The target was 7,8-dihydroneopterin aldolase from Actinomycetota.

Target sequence: MSDEVRVHVRGLEVFGRHGVLAEETALGQRFVVDLTVCLTECPGVGTDDIADTLDYARLADEVAAIVAGAPSRLLEHLAGRIADHVLDEPRAAWTEVTVRKPHVALPHTVGETAVTLRRGARG

Starting binder sequence: GEEEKRKILIELASIAWAIYDKYPADKDPKLNELFAEVMDNLLEGKVEEAIESLEKLERYAEENL

Modelled complex:
Amino acid sequence: MSDEVRVHVRGLEVFGRHGVLAEETALGQRFVVDLTVCLTECPGVGTDDIADTLDYARLADEVAAIVAGAPSRLLEHLAGRIADHVLDEPRAAWTEVTVRKPHVALPHTVGETAVTLRRGARG
Amino acid sequence: GEEEKRKILIELASIAWAIYDKYPADKDPKLNELFAEVMDNLLEGKVEEAIESLEKLERYAEENL
């Protein structure tokens, strides 16, 4: 058995129009995404070649495009869309996606709301 | 009043998003910086500052994209 490698992208800030309130979908707001991808294998540990690992810069760009694009009503749905995209990587064993909403309109004092979704590769 | 202000902010947001939707796959750090400035002003309810920053975003997009 080789090394277990987890690739992280943390604190990815992107504006998006997700939410159920008309104001949320009209104005938009800042979201923060944290992402972990566990790889079934990572030959780059030995080869030191970018082609042999998960390109986290490209992944960050792709996730940012999802968040900036088509709106979801629920954070769970958005997290699922991100997870499904990440799992298109053949070497992904599982991913964990957290979507944070730092400026939430609630009747209480709340710093943020967030959803974490963990999803495994289908095989 | 507040309702008119809210409607203005929504209209400005629509313009900003139309620009950003057109170029979101572009990895242009300056575009992202200018869009963020517009969004911060909109979300803070700063109408005049939002107009000024939106004009900068529009000009940048016309001249560079």

All structures and binding effects described here were predicted from computer models of the interface, and none was measured.

## Trial 1: Phe35 and Ala36

Phe35Leu and Ala36Trp altered neighbors on the binder's second helix, both of which had rested against the target's Phe15. Applied to the starting binder, the first baseline, they yielded a much looser predicted binder. Trp36 still touched the target's Phe15, but Leu35 made no lasting contact. Losing an aromatic partner for that ring may have been costly, although the bulk of tryptophan could also have contributed.

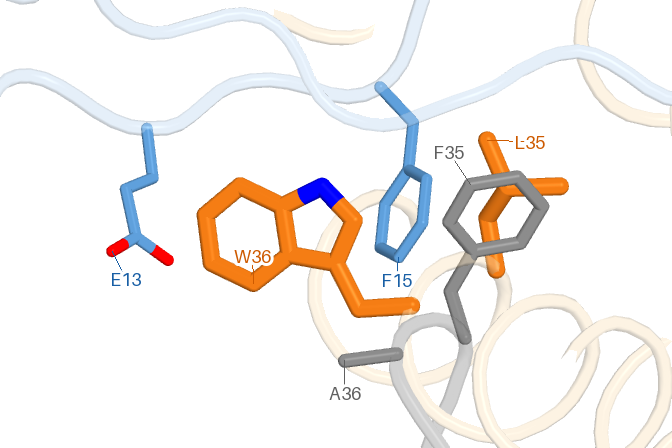
Phe35Leu and Ala36Trp near the target's Glu13 and Phe15, with old side chains in gray, new ones in orange and target residues in blue. Throughout, dashed lines are the polar contacts of just the one model drawn; the discussion ignores those that don't recur across predictions.

## Trial 2: Trp17 and Leu43

Trp17Tyr and Leu43Asn were modeled together. The binder's Trp17 had lain across target residues Phe15, Gly16 and Arg17 and hydrogen-bonded to the backbone of the target's Leu27, while Leu43 had touched the target's Phe15 and Gln29. The pair appeared to impair predicted binding severely. No reliable placement emerged, perhaps because both substitutions reduced the nonpolar surface available for burial.

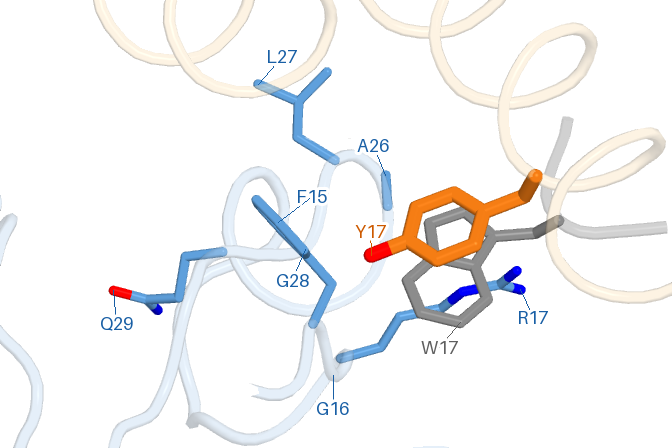
Trp17Tyr beside target residues Phe15 to Arg17 and Ala26 to Gln29.

## Trial 3: Ala36

The binder was modified through Ala36Phe, enlarging a small side chain that touched the target's Phe15. Its predicted affinity held steady. Phe36 kept that contact and also reached the target's Glu13, so the position seemed to have room for a ring without profiting from it. Alanine was retained.

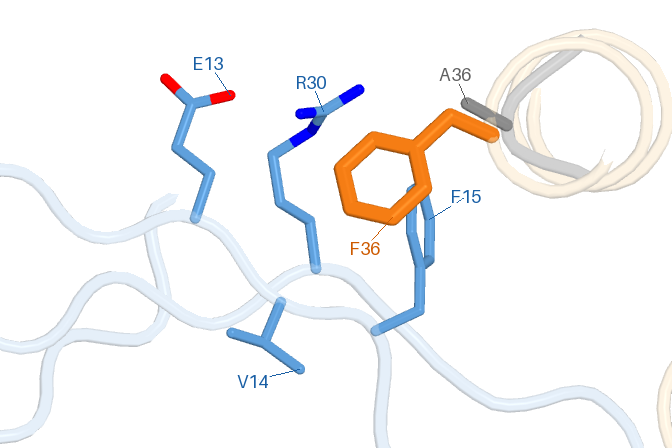
Ala36Phe with the target's Glu13, Val14, Phe15 and Arg30.

## Trial 4: Asp40 and Leu43

Asp40Arg reversed the charge of a binder residue that had formed a salt bridge with the target's Arg30, and Leu43Tyr replaced the leucine beside the target's Phe15 and Gln29. The change hurt predicted binding badly, and the complex could not be modeled with confidence. Repulsion between the arginines and crowding by tyrosine were both plausible causes.

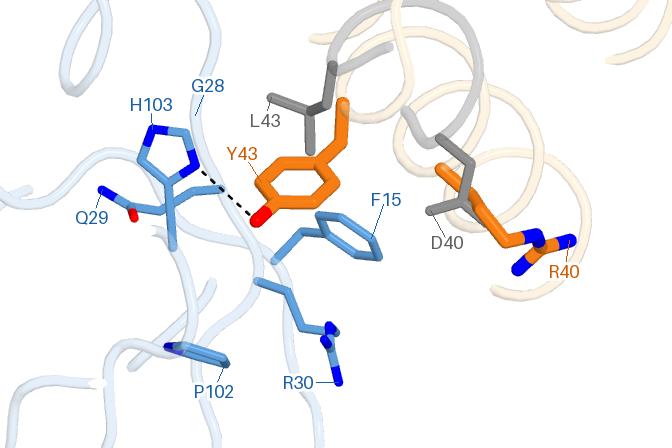
Asp40Arg and Leu43Tyr near the target's Phe15, Gly28, Gln29 and Arg30.

## Trial 5: Lys27 and Asp40

Lys27Phe and Asp40Asn each neutralized a salt-bridging residue: the binder's loop residue Lys27 had paired with the target's Asp61, and Asp40 with the target's Arg30. Together they yielded a looser predicted binder. Asn40 still hydrogen-bonded to the target's Arg30, whereas Phe27 found no stable partner. The binder's Ala25 met the target's Ala65, and its Asp26 came near the like-charged target Asp61. Weaker attraction and this new repulsion may both have mattered.

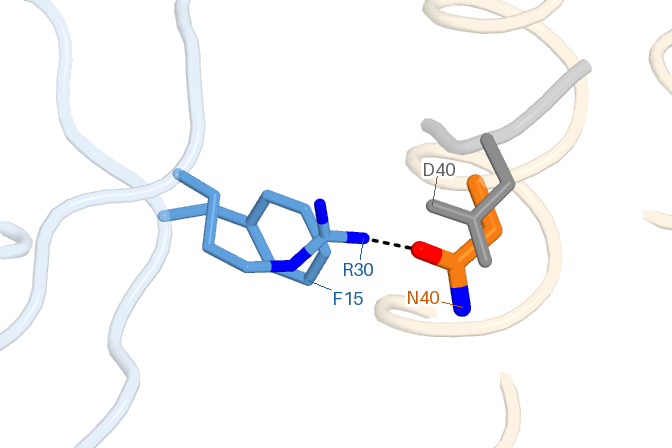
Asp40Asn with the target's Phe15 and Arg30.

## Trial 6: Lys27 and Asp40

Lys27Gln and Asp40Ser placed neutral polar groups at the same binder positions, in place of the charged partners of the target's Asp61 and Arg30. In the model, they appeared to impair binding greatly. The binder had no dependable position on the target, possibly because neither side chain supplied charge pairing or much nonpolar packing in its stead.

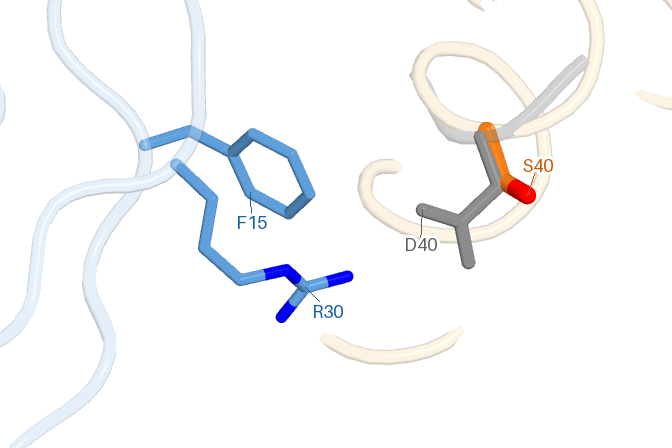
Asp40Ser, overlaid on the earlier design's pose, with the target's Phe15 and Arg30.

## Trial 7: Arg6 and Leu9

The binder's first helix was modified through Arg6Val and Leu9Lys. Arg6 had lain against the target's Glu23 in a salt bridge, and Leu9 had only grazed the target's Leu27. Predicted affinity fell sharply, and the binding arrangement became uncertain. Valine may have been too short to reach the glutamate, or lysine ill suited to a nonpolar neighbor.

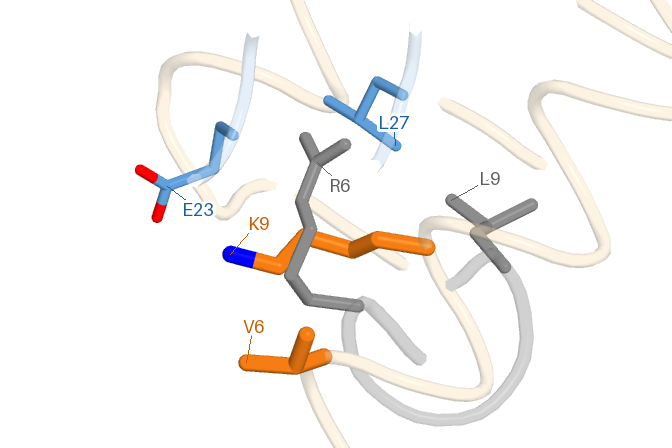
Arg6Val and Leu9Lys near the target's Glu23 and Leu27.

## Trial 8: Arg6

Arg6Tyr replaced the binder's charged partner for the target's Glu23 with an aromatic residue. The change was roughly neutral for predicted binding. Tyr6 still leaned on the glutamate without a salt bridge, suggesting that a large side chain could serve here without a positive charge. The baseline kept Arg6.

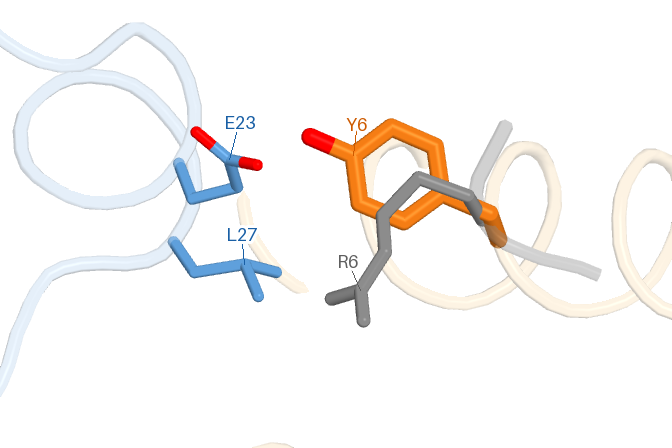
Arg6Tyr with the target's Glu23 and Leu27.

## Trial 9: Tyr20

Tyr20Glu altered a residue on the binder's first helix that just brushed the target's Ala68. It yielded a binder predicted to be about equivalent to the baseline. Glu20 made similarly marginal contact, so the position probably lay too near the rim for its chemistry to matter much. The mutation was not kept.

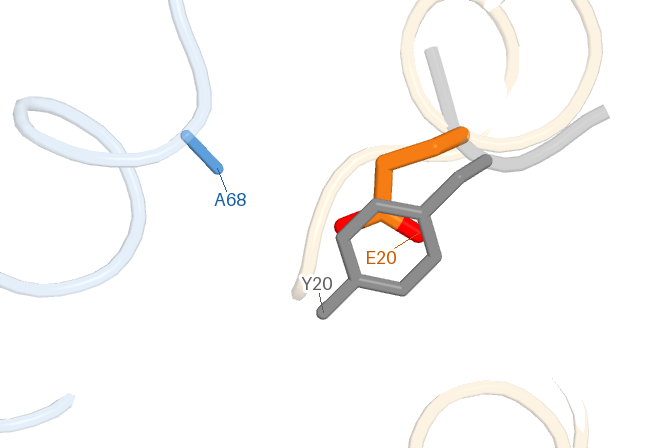
Tyr20Glu beside the target's Ala68.

## Trial 10: Pro24

Pro24Arg was modeled at the end of the binder's first helix, where proline had made no sustained contact with the target. It appeared to enhance predicted binding, and the variant became the baseline. Arg24 packed against Ala68 on a target helix. Its long aliphatic stem probably covered surface that proline could not reach, although removing proline may also have relaxed the local backbone.

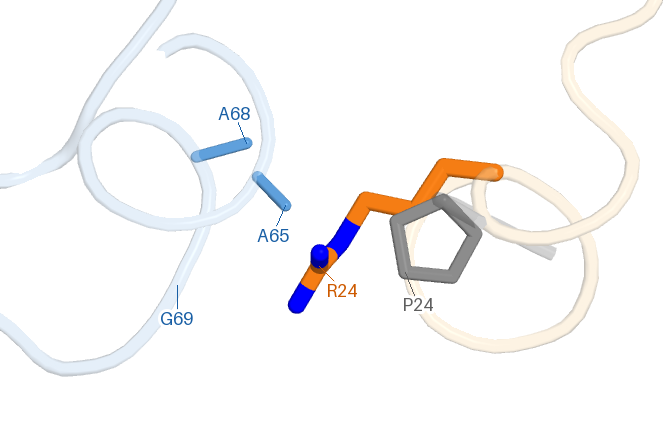
Pro24Arg near the target's Ala65, Ala68 and Gly69.

## Trial 11: Met39 and Asp40

The binder was next modified through Met39Glu and Asp40Gln. Met39 had packed against the target's Phe15 and Gly28, and Asp40 had paired with the target's Arg30. Predicted affinity fell steeply. Glu39 took over the salt bridge to that arginine and hydrogen-bonded to its backbone, while Gln40 made no consistent contact. These polar interactions apparently could not make up for the lost methionine packing and the original ion pair.

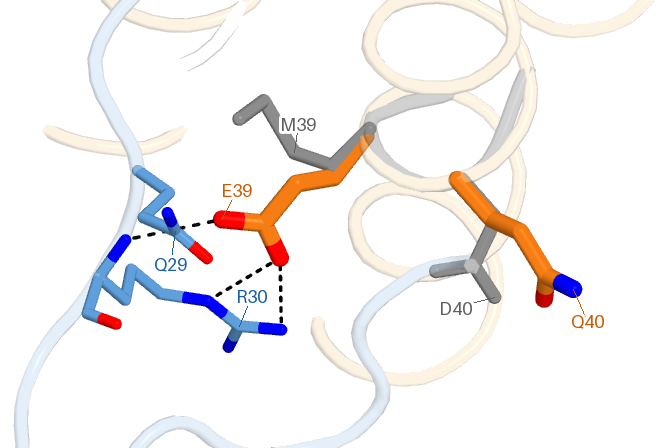
Met39Glu and Asp40Gln with the target's Gln29 and Arg30, the old binder overlaid on the new pose.

## Trial 12: Phe35 and Leu43

Phe35Tyr added a hydroxyl to the binder ring that touched the target's Phe15, and Leu43Met replaced a leucine that, in this baseline, touched the target's Gln29. The change hurt predicted binding considerably, leaving no trustworthy model of the complex. Both substitutions were conservative, which hinted at a strict requirement for shape or polarity at one or both sites.

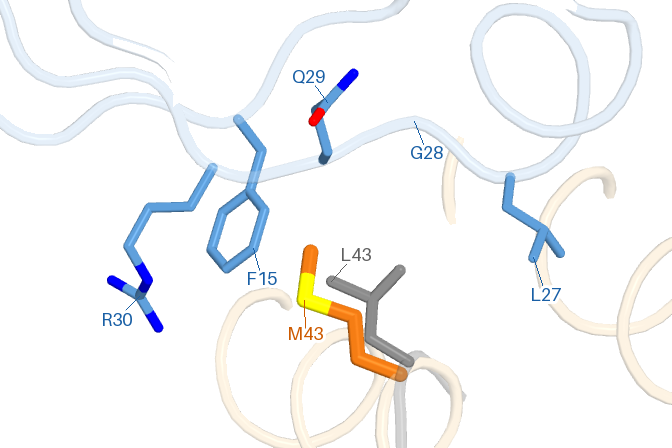
Leu43Met, overlaid on the earlier design's pose, with the target's Phe15 and Leu27 to Arg30.

## Trial 13: Ala13

Ala13Arg introduced a long, charged side chain where the binder's first helix had lain against the target's Leu27. It yielded a far looser predicted binder. The binder adopted a different orientation, in which Arg13 had no regular contact with the target. Alanine probably allowed a close approach to the leucine that arginine obstructed.

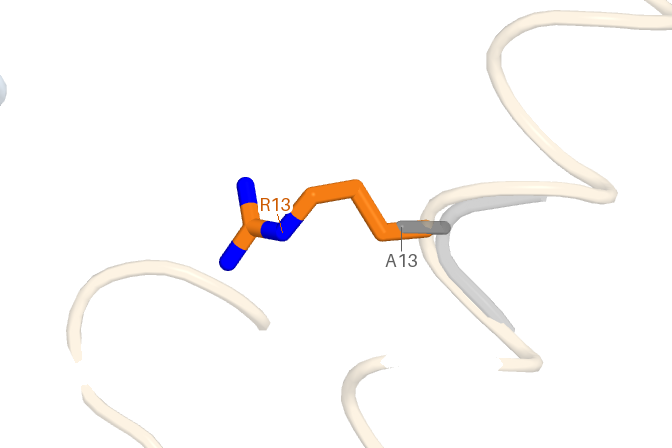
Ala13Arg, with the old binder overlaid on the new pose and no target residue near enough to be drawn.

## Trial 14: Trp17

Trp17Tyr was now modeled alone, replacing the binder's indole that spanned target residues Phe15 to Arg17 and bonded to the backbone of the target's Leu27. It appeared to impair predicted binding strongly. Tyr17 touched only the target's Arg17, the hydrogen bond vanished, and the binder's Met39 lost contact with the target's Gly28. Tyrosine seemingly could not match the breadth of tryptophan or the placement of its ring NH, which may also help explain trial 2.

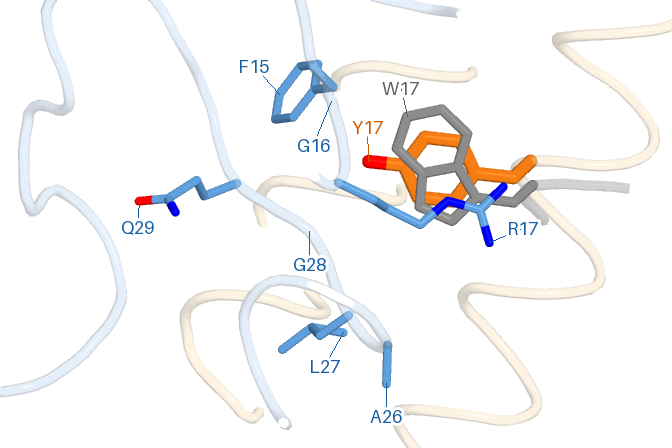
Trp17Tyr among target residues Phe15 to Arg17 and Ala26 to Gln29.

## Trial 15: Lys27 and Leu42

The binder was modified through Lys27Leu, at the residue salt-bridged to the target's Asp61, and Leu42Ile, at a second-helix position with no persistent target contact. Its predicted affinity rose, and both mutations entered the baseline. Leu27 of the binder packed against the target's Asp61, Ile42 lightly touched the target's Leu27, and the binder's Ile10 left the target's Ala26. The salt bridge was thus dispensable in this setting, but the contacts did not reveal which mutation produced the gain.

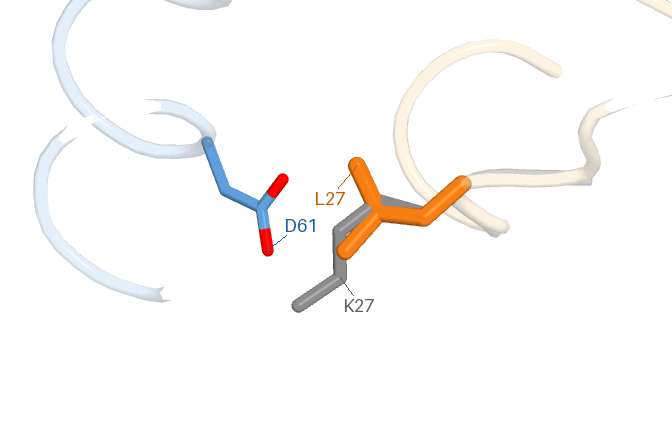
Lys27Leu beside the target's Asp61.

## Trial 16: Ala36

Ala36Phe was applied to the new baseline, in which the binder's alanine still touched the target's Phe15. The change was about neutral for predicted binding and was not adopted. Phe36 again met the target's Glu13 and Phe15. The binder's Leu43 gained contact with that phenylalanine while Met39 lost the target's Gly28, so the ring may simply have redistributed the packing.

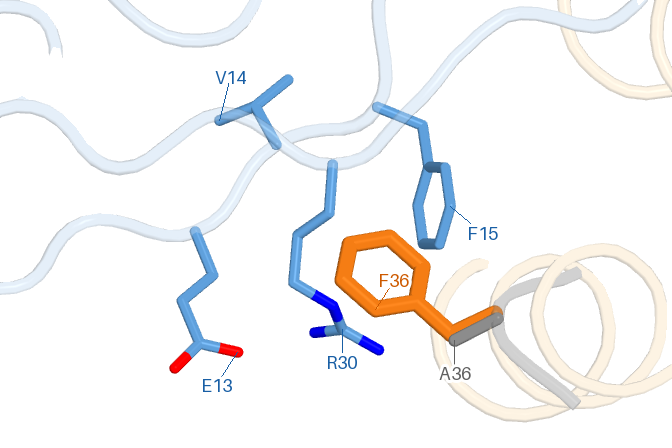
Ala36Phe near target residues Glu13 to Phe15 and Arg30.

## Trial 17: Leu43

Leu43Gln put a polar amide in place of a binder leucine that now packed against the target's Leu27. It yielded a much looser predicted binder. Gln43 only skimmed the target's Asp61, Ala64 and Ala65, indicating that the binder had shifted. Leucine probably provided a nonpolar fit that helped to hold the second helix in place.

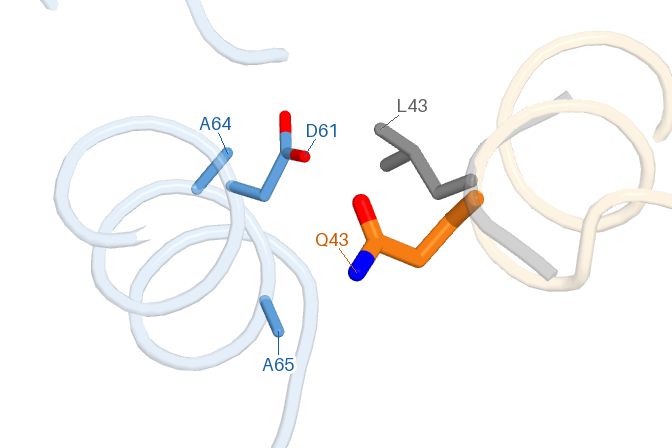
Leu43Gln with the target's Asp61, Ala64 and Ala65, the old binder overlaid on the new pose.

## Trial 18: Asp40

Asp40Gly removed the binder side chain that paired with the target's Arg30. In the model, it appeared to impair binding. Gly40 made no lasting contact, and the binder's Leu43 parted from the target's Leu27. The result suggested that the salt bridge was useful, in keeping with the earlier replacements of Asp40, although glycine may also have loosened the helix.

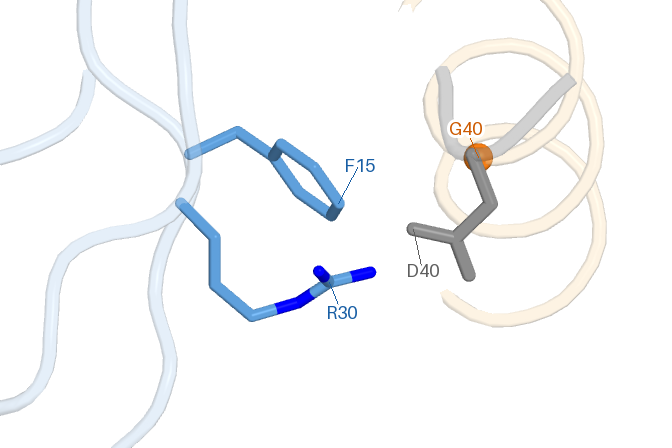
Asp40Gly near the target's Phe15 and Arg30.

## The resulting design

The best design was that of trial 15, carrying Pro24Arg, Lys27Leu and Leu42Ile. It was predicted to bind far better than the starting binder, and its interface was modeled with confidence.

Final binder sequence: GEEEKRKILIELASIAWAIYDKYRADLDPKLNELFAEVMDNILEGKVEEAIESLEKLERYAEENL

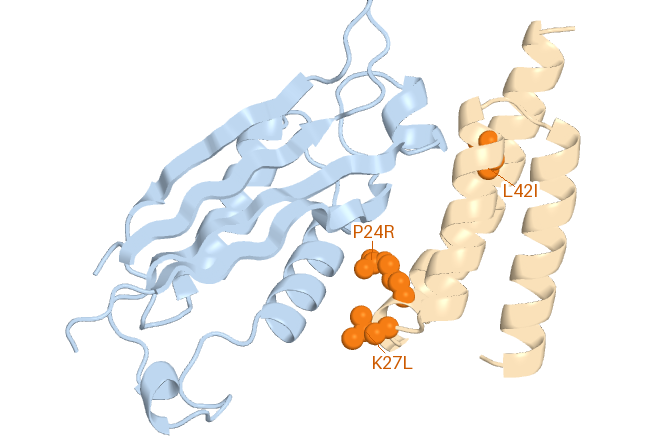
The final complex, with the target in pale blue, the binder in pale orange and the side chains that differ from the start as orange spheres.

## What the target favored

The predictions favored a nonpolar core built around the target's Phe15 and Leu27. The binder's Trp17 supplied both a broad ring and a hydrogen bond to the target backbone. Phe35, Ala36 and Met39 of the binder surrounded the target's Phe15, while Ile10, Ala13 and Leu43 packed against the target's Leu27. Binder position 13 appeared to need a small residue and position 43 a leucine. Phenylalanine at 35 and methionine at 39 also seemed preferable, although each was only replaced alongside another mutation.

Around this core, the models favored acidic binder residues facing target arginines: Asp40 with Arg30 and, though never varied, Asp21 with Arg17. The binder's Arg24 was favored beside the target's Ala68, despite its nearness to the target's positively charged Arg17. Leucine at binder position 27 was favored in combination with Ile42. Binder positions 6, 20 and 36 tolerated tyrosine, glutamate and phenylalanine, respectively, without gain. The predictions argued against replacing Trp17 with tyrosine, crowding position 13, introducing polar groups into the core and removing the negative charge at position 40.